User: Which surface of glutaredoxin from Pseudomonadota does this antibody Fv cover?

Target: MSADVAPRLTLYSRSYCHLCDEMIAGLRELQAANRFEFEIIDVDRDPAFEQLYGEKVPVLAYGGRELCHYFLDRAALTALLAEIR

Starting design: VH: QVQLVESGGGVVRPGRSLRLSCAASGFTFSDYLMNWVRQAPGKGLEWVAYISTGSIVTYYRDSVKGRFTISRDDSKNTLYLQMNSLRTEDTAVYYCARGPSIYLYDVPDEYGIDVWGLGTTVTVSS VL: DIVMTQSPLSLSVTPGEPASISCRSSQSLLRSNGKNKLDWYLQKPGHSPQLLIYLASNRFSGVPDRFSGSGSGTEYTLKISRVEAEDVGVYYCMQSRRGPLTFGQGTKLEIK

Predicted structure:
């Protein structure tokens, strides 16, 4: 059953992007103490995503809602995870 | 003096493997994004692969994805390129190339490449 | 992939005269912060490339002031106000706006 499925966040990212790489590292670090998954979407593969997020990458989102961009907001992520259990 | 010195090139037949190394000196290697760029004989420059600081992510041009593996050993100040299933079109001079430092003031706007190695020649021929 | 197109592909210049090299991109290289992700490199004969100009118009450390870069969006120009013998080689533009990083085909500069 899926009753205990970890939350799945979305990271809009691109290659050769230092801020993107740093957010990935921060997310992996938080996974050590927090139960969640994230998928990485390369905005350069989809014109719609590039238009929406290309100037803002990295953008961390959950359920279509932006949580933070450029820099990982650890407090906001932790608060979200506590809220959705 | 900032310096990048490649080694490990040679002549091999198609389908074989080679491992390139790049020895870095004169700077804090672990603070920099690193690239491999190649140049086929008489041709222009072609980016191959990139590895982030801390080896967090790696990226490859499509034509080498699944065959080449970029890696780094920050304790040895060394960048690597493992090249498997080599093809004649992989024949080139391979350059180690330094990307931006993690201490760039104007993030997210990073410049490309500032320091190039001497190059090592890979020849893939039957 | 963003295609980078240089012109001319070859140029022969009398010493002391100016040179101009164009680079076009298939997509805009301009970021919303006003920066153009376009760099220029020189590869002298028998040598590795060296950075000349970054972010379209900034001279890299140690580059003589006879080199200048300009342009925005999809059109960029490298100018040499007075060509010297040491300027021979192949000039490349490169974009870092979007992955993968891509180079122009190169422009070979020769002395007449």
């Amino acid at each position: 059953m899926s009753a205990d499925v970890a939350p799945r966040l979305t990271l809009y990212s691109r290659s050769y992007c230092h801020l993107c790489d740093e957010m990935i590292a921060g997310l992996r670090e938080l996974q050590a103490a927090n139960r969640f998954e994230f998928e990485i979407i390369d905005v350069d593969r989809d014109p719609a995503f590039e238009q929406l997020y290309g100037e803002k990458v990295p953008v961390l989102a959950y359920g279509g809602r932006e949580l933070c961009h450029y820099f990982l907001d650890r407090a906001a992520l932790t608060a979200l995870l506590a809220e959705i259990r | 003096q900032v310096q990048l010195v490649e080694s490990g090139g040679g002549v091999v037949r198609p389908g074989r493997s080679l491992r390139l190394s790049c020895a870095a000196s004169g700077f804090t290697f672990s603070d920099y994004l690193m690239n491999w760029v190649r140049q086929a004989p008489g041709k222009g420059l072609e980016w191959v692969a990139y590895i982030s600081t801390g080896s967090i992510v790696t990226y490859y041009r499509d034509s080498v994805k699944g065959r080449f593996t970029i890696s780094r050993d920050d304790s040895k100040n060394t960048l690597y390129l493992q090249m498997n299933s080599l093809r004649t079109e992989d024949t080139a001079v391979y350059y180690c190339a330094r990307g931006p430092s993690i201490y760039l003031y104007d993030v997210p706007d990073e410049y490309g490449i500032d320091v190039w190695g001497l190059g090592t020649t890979v020849t893939v021929s039957s | 992939d963003i295609v980078m197109t240089q012109s001319p592909l070859s140029l022969s210049v009398t010493p002391g005269e100016p040179a101009s090299i164009s680079c076009r991109s298939s997509q805009s290289l301009l970021r919303s912060n006003g920066k153009n992700k376009l760099d220029w490199y020189l590869q002298k004969p028998g040598h590795s490339p060296q950075l000349l100009i970054y972010l379209a118009s900034n001279r890299f450390s140690g580059v003589p002031d006879r080199f200048s870069g300009s342009g925005s969006g999809t059109e960029y120009t490298l100018k040499i106000s007075r060509v010297e013998a040491e300027d021979v080689g192949v000039y490349y533009c490169m974009q870092s706006r979007r992955g993968p990083l891509t180079f122009g085909q190169g422009t070979k500069l020769e002395i007449k």

Advisor: It covers the loop bearing R14, S15 and Y16, the helix running from H18 to R28, and an acidic patch of D44, E50 and E55. All structures and binding outcomes here are computed, not measured.

H: and L: mark the binder's heavy and light chains, and residues without a prefix are the target's. Numbering is sequential along each chain. Each round is compared with the reference, the best design so far.

User: The first round is L:G99Y, at a CDR-L3 glycine that grazes S15 and D44. Does it enhance binding?

Advisor: No, it greatly reduces predicted binding, so glycine stays. No reliable pose emerges, perhaps because the ring lacks room against the target loop.

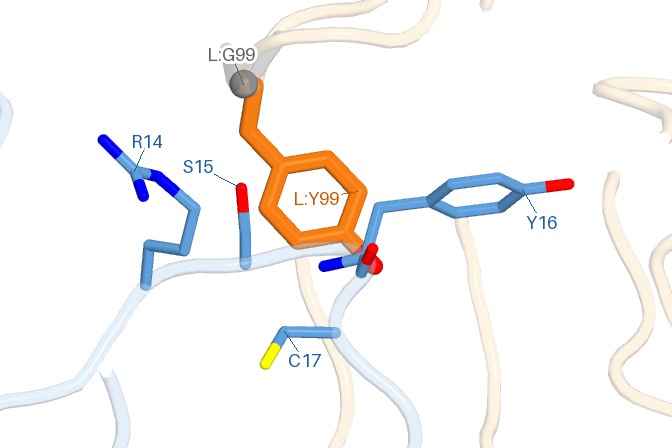
L:G99Y is overlaid on the earlier pose near R14, S15, Y16 and C17, with the old residue gray, the new one orange and target residues blue. Here and below, any dashes link polar atoms that lie close in one sampled model; the text follows the consensus of the predictions, so the two can differ.

User: H:Y50 in CDR-H2 rests against Y16. Does H:Y50I weaken or strengthen the grip?

Advisor: It weakens the predicted grip severely and is dropped. The complex cannot be modelled with confidence. Isoleucine probably cannot replace the broad aromatic surface that meets Y16.

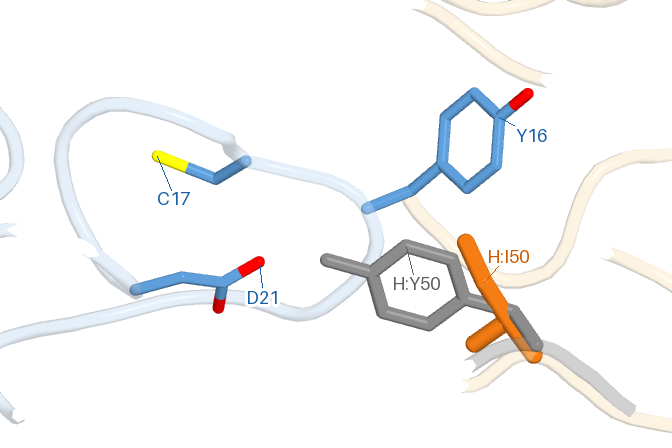
H:Y50I is overlaid on the earlier pose beside Y16, C17 and D21.

User: L:R97 in CDR-L3 forms salt bridges with E50 and E55 but lies near the positive R14. How does binding shift with L:R97Y?

Advisor: It shifts upward in the prediction, making this the reference. Tyrosine lies against D44, while L:R31 gains a salt bridge to D44 and contact with R14. Relief of charge crowding near R14 may outweigh the costs: the old bridges go, L:S32 loses a hydrogen bond to E55, and L:R98 nears the like-charged R45.

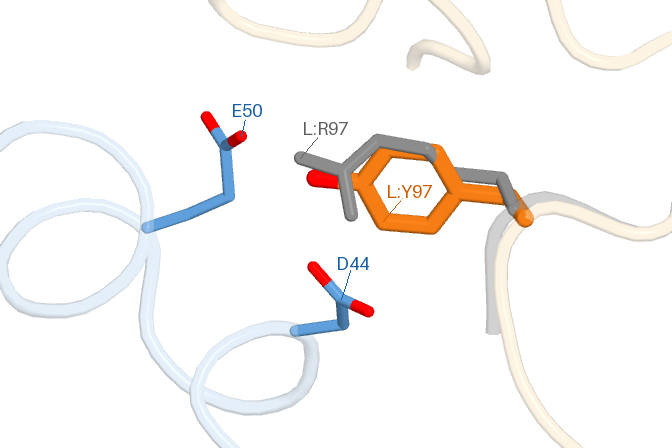
L:R97Y is shown with D44 and E50, the old binder overlaid on the new pose.

User: L:G99 now makes backbone hydrogen bonds to S15 and R45. Is L:G99M likely to hurt the interaction?

Advisor: No, it is predicted to help, and it is kept. Methionine retains the bond to R45 and nestles against S15 and Y16. H:P108 gains contact with C17, although H:N35 and L:L101 ease off Y16, and H:S52 off D21. A flexible side chain seems to fit where tyrosine's rigid ring may not, though L:G99Y has a different neighbour at L:97.

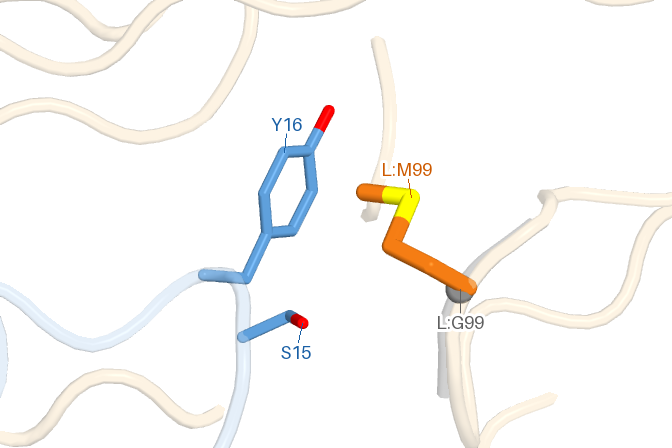
L:G99M is shown with S15 and Y16.

User: H:I102 in CDR-H3 leans on H18. Does H:I102P enhance binding?

Advisor: No, predicted binding is essentially unaltered, and the reference stands. Proline also meets H18, suggesting that either nonpolar side chain serves. The contact between H:P108 and C17 disappears at no evident cost.

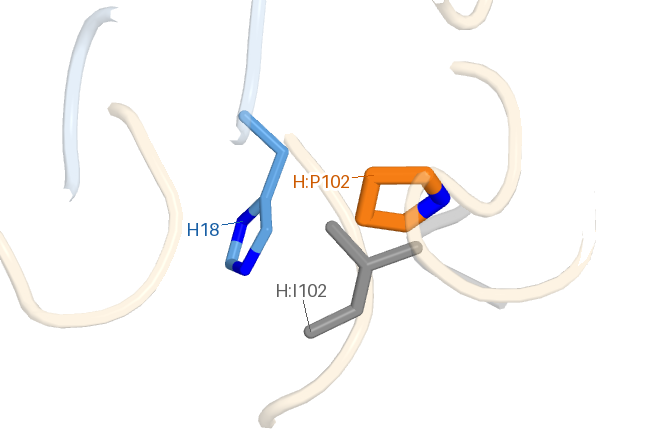
H:I102P is shown beside H18.

User: H:G112 in CDR-H3 hydrogen-bonds to Y16 through its backbone, and L:L101 in CDR-L3 just brushes that residue. Does H:G112A+L:L101I weaken or strengthen the grip?

Advisor: It strengthens the modelled grip, and both changes carry forward. Alanine keeps the bond, and both new side chains press on Y16. H:Y50 gains contact with S15, while H:P108 leaves C17 and L:R98 loses a hydrogen bond to the D44 backbone. A snugger enclosure of Y16 is the likely benefit, but neither change can be credited alone.

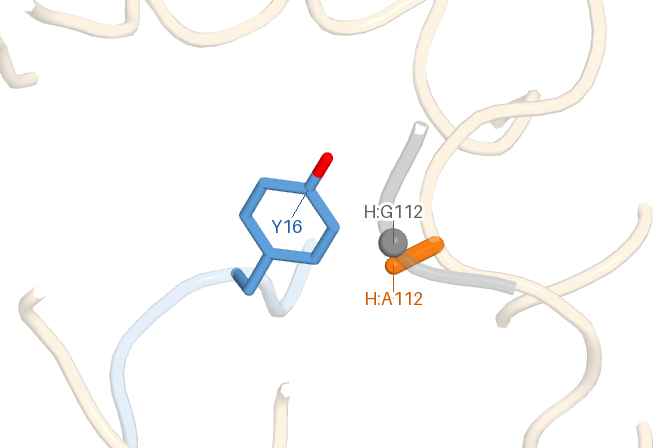
H:G112A is shown beside Y16.

User: H:Y105 in CDR-H3 skims H18 and L19. How does binding shift, if at all, with H:Y105G?

Advisor: It hardly shifts in the prediction, so tyrosine stays. Glycine makes no lasting target contact, which suggests that the ring contributes little.

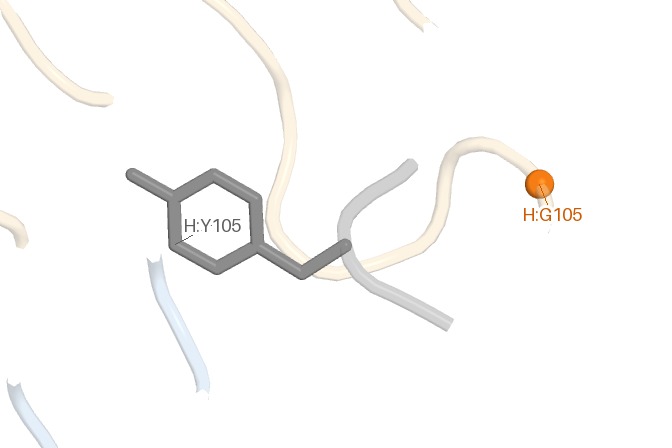
H:Y105G is shown with the old binder overlaid on the new pose and no target residue close enough to draw.

User: Is H:Y105T, replacing that same light contact with H18 and L19, likely to hurt?

Advisor: No, the interaction is expected to stay about the same, and the reference is unchanged. Threonine has no stable contact either, again suggesting a peripheral position.

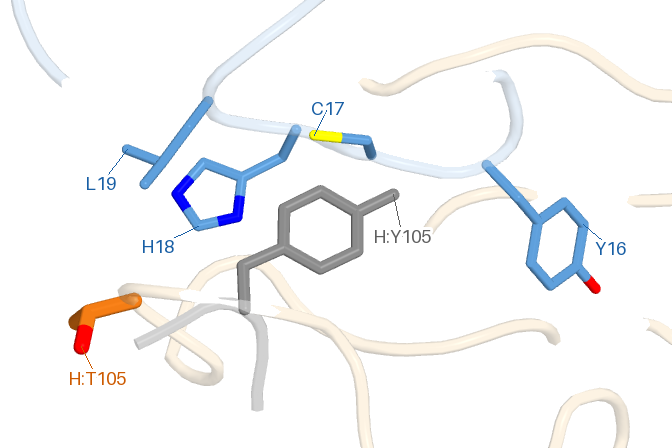
H:Y105T is shown with Y16, C17, H18 and L19.

User: L:R31 in CDR-L1 lies against R14, despite their like charges, and forms a salt bridge with D44. Does L:R31T enhance binding?

Advisor: No, it sharply reduces predicted binding, so arginine stays. The pose becomes uncertain. Short, neutral threonine cannot form the salt bridge, which may anchor this loop.

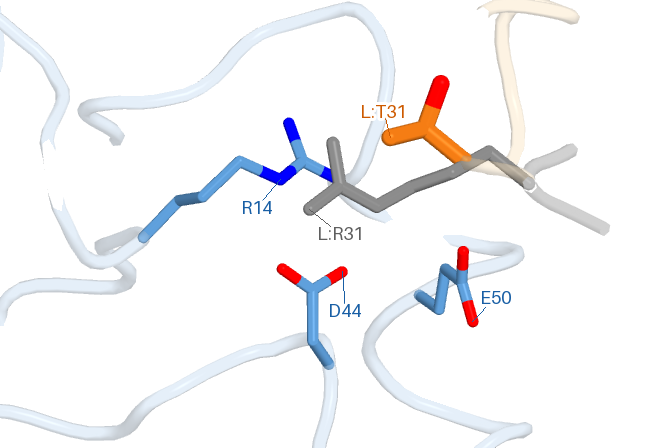
L:R31T is shown with R14, D44 and E50.

User: H:T53 in CDR-H2 only just reaches H18. Does H:T53V weaken or strengthen the grip?

Advisor: It strengthens the predicted grip and joins the reference. Valine has a methyl in place of threonine's hydroxyl and touches H18 just as faintly, so the contacts do not explain the gain.

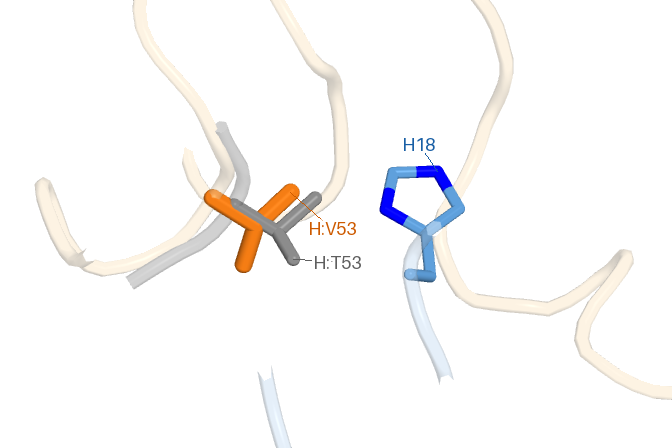
H:T53V is shown beside H18.

User: L:M99 sits against S15 and Y16, with a backbone hydrogen bond to R45. How does binding shift with L:M99L?

Advisor: It shifts downward in the prediction, and methionine is retained. Leucine holds S15 and R45 but no longer packs against Y16. H:A112 also loses its backbone bond to Y16, although H:V57 picks up I24. The branched side chain probably fits less well beside Y16.

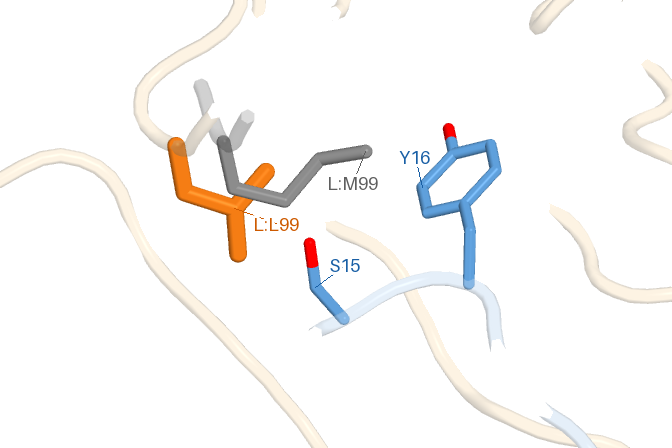
L:M99L is shown with S15 and Y16.

User: Is L:M99W, at that same contact with S15, Y16 and R45, likely to hurt?

Advisor: Yes, it is predicted to hurt badly and is set aside. Tryptophan touches S15 and Y16 and hydrogen-bonds to S15, but the bond to R45 goes. H:Y50 also loses its contact with S15 and its hydrogen bond to the Y16 backbone. As with tyrosine, a bulky ring seems to crowd the site.

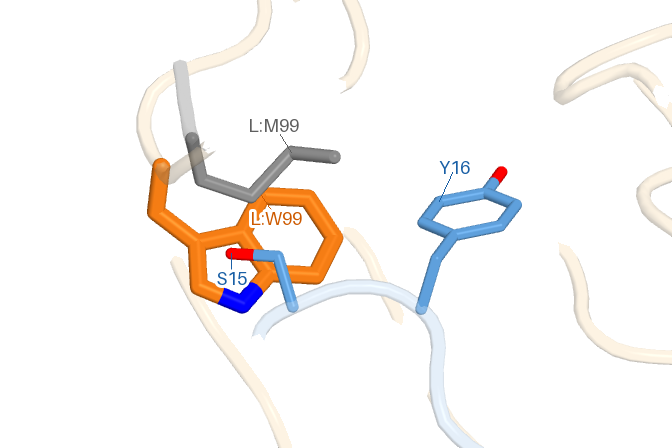
L:M99W is shown with S15 and Y16.

User: H:N35 in CDR-H1 both touches and hydrogen-bonds to Y16. Does H:N35S enhance binding?

Advisor: No, it reduces computed binding, so asparagine stays. Serine scarcely reaches Y16, and the backbone bond from H:A112 to Y16 goes too. Though polar, serine is probably too short to hold the ring in position.

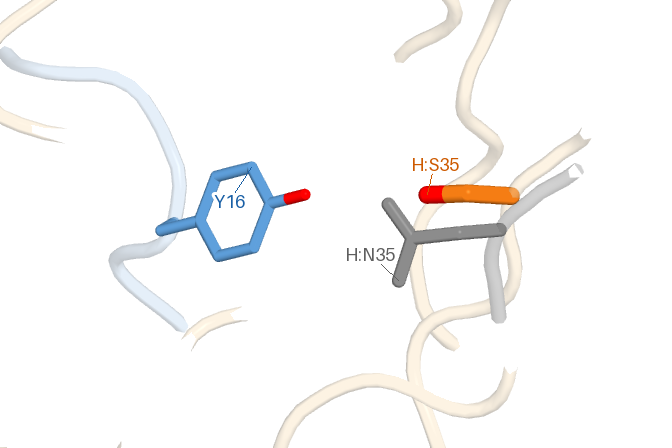
H:N35S is shown beside Y16.

User: H:Y103 in CDR-H3 has no consistent target contact. Does H:Y103N weaken or strengthen the grip?

Advisor: Neither, the predicted grip is essentially unchanged, and the reference holds. Asparagine does not engage the target either, so there is presumably little to gain or lose.

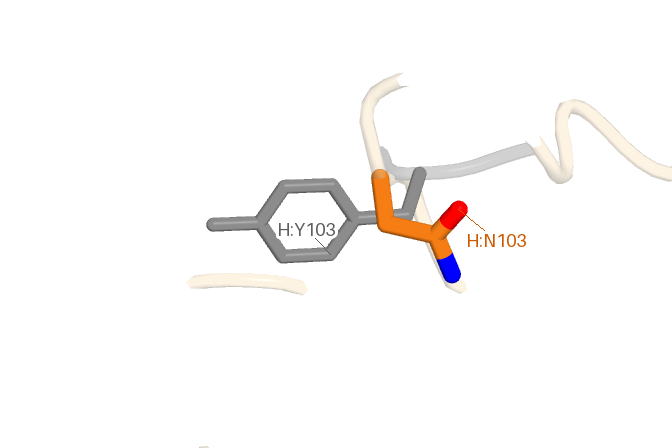
H:Y103N is shown with no target residue near enough to draw.

User: H:V107, in the same loop, also lacks a steady partner on the target. How does binding shift with H:V107L?

Advisor: Predicted binding doesn't shift appreciably, and valine stays. Leucine's extra carbon is apparently not enough to establish a contact.

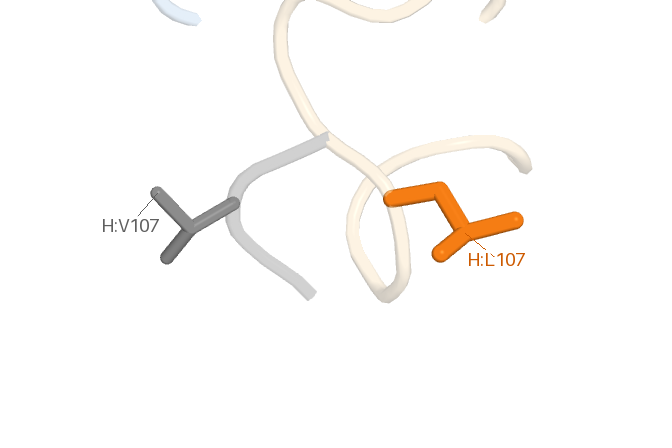
H:V107L is shown with the old binder overlaid on the new pose and no target residue within drawing range.

User: L:R98 in CDR-L3 lies against D44 and the like-charged R45. Is L:R98E likely to hurt?

Advisor: Yes, it is expected to hurt greatly, so arginine remains. No dependable pose results. Glutamate might seem a good partner for R45, but it probably brings negative charge too near D44 and the surrounding acidic patch.

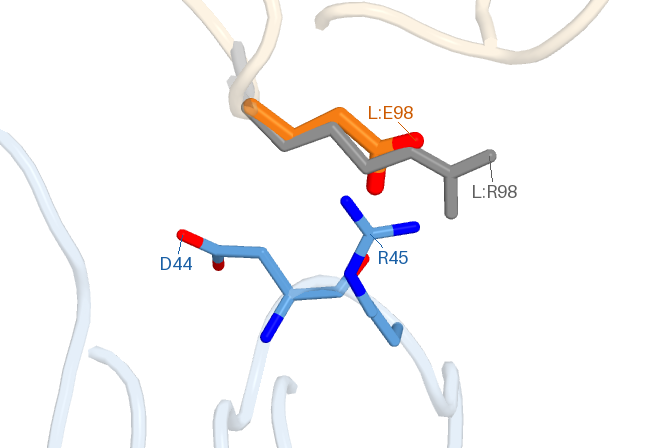
L:R98E is overlaid on the earlier pose beside D44 and R45.

User: H:I113 in CDR-H3 makes only glancing contact with Y16. Does H:I113L enhance binding?

Advisor: No, it reduces predicted binding steeply and is not kept. Leucine's own contact is just as slight, but H:A112 loses its backbone bond to Y16 and L:N33 its packing against E55. Isoleucine's shape may support the loop geometry behind those contacts.

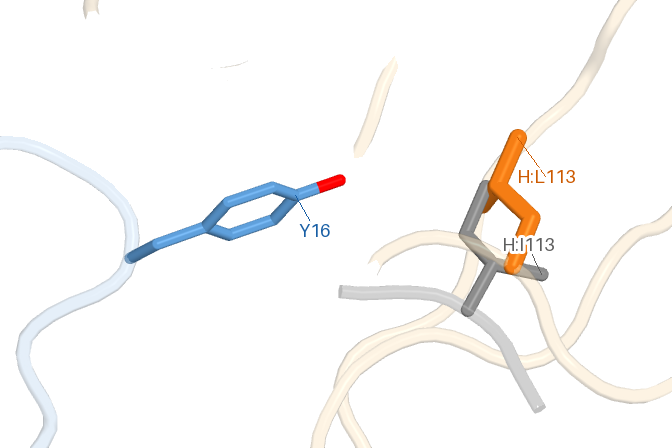
H:I113L is shown beside Y16.

User: H:I56 in CDR-H2 covers D21, I24 and A25, with a backbone hydrogen bond to R28. L:R31 still meets R14 and bridges to D44. Does H:I56E+L:R31E weaken or strengthen the grip?

Advisor: It weakens the modelled grip greatly, and neither change is kept. H:E56 touches I24 and forms a salt bridge with R28, but L:E31 has no steady partner and the pose shifts. H:I102 moves from H18 to D21, H:E110 meets H18, and L:S32 trades its hydrogen bonds to E50 for contact with E55. Losing the D44 bridge is a plausible cause, given L:R31T, but this round cannot separate the two changes.

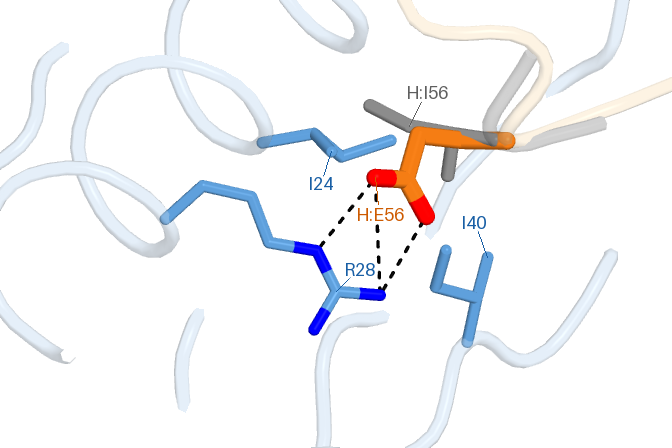
H:I56E is shown with I24, R28 and I40, the old binder overlaid on the new pose.

User: Which design is best overall?

Advisor: The one carrying H:T53V+H:G112A+L:R97Y+L:G99M+L:L101I. It is predicted to bind far better than the start, with a confidently modelled interface.

Its sequence: VH: QVQLVESGGGVVRPGRSLRLSCAASGFTFSDYLMNWVRQAPGKGLEWVAYISVGSIVTYYRDSVKGRFTISRDDSKNTLYLQMNSLRTEDTAVYYCARGPSIYLYDVPDEYAIDVWGLGTTVTVSS VL: DIVMTQSPLSLSVTPGEPASISCRSSQSLLRSNGKNKLDWYLQKPGHSPQLLIYLASNRFSGVPDRFSGSGSGTEYTLKISRVEAEDVGVYYCMQSYRMPITFGQGTKLEIK

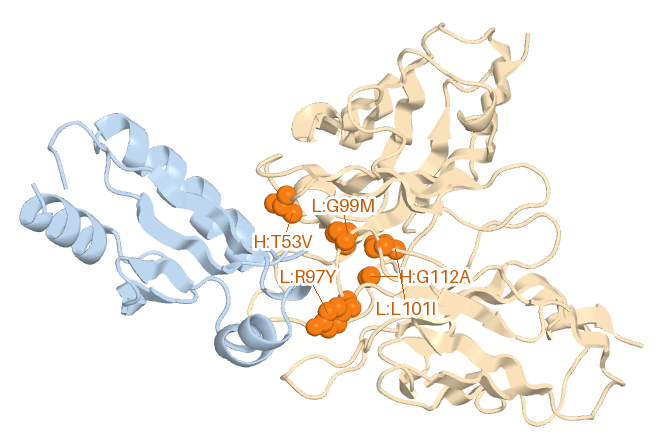
The whole final complex is shown with the target pale blue, the binder pale orange and side chains that differ from the start as orange spheres.

User: What does this target want from a binder?

Advisor: The predictions favor a close enclosure of Y16: an aromatic ring at H:50, asparagine's hydrogen bond at H:35, flexible methionine at L:99, and alanine at H:112 paired with isoleucine at L:101. Isoleucine at H:113 appears to support this arrangement. Each variant that loses the backbone bond between H:A112 and Y16 fares worse.

At the acidic patch they favor arginine at L:31 and L:98, but tyrosine over arginine at L:97, near R14. Along the helix, H:I56 supplies nonpolar contact, isoleucine or proline at H:102 serves against H18, and valine is preferred at H:53 for reasons that are unclear. The changes at H:103, H:105 and H:107 matter little.

The predictions argue against rings or leucine at L:99, smaller side chains at H:35 or H:50, and removing or reversing the positive charges facing D44.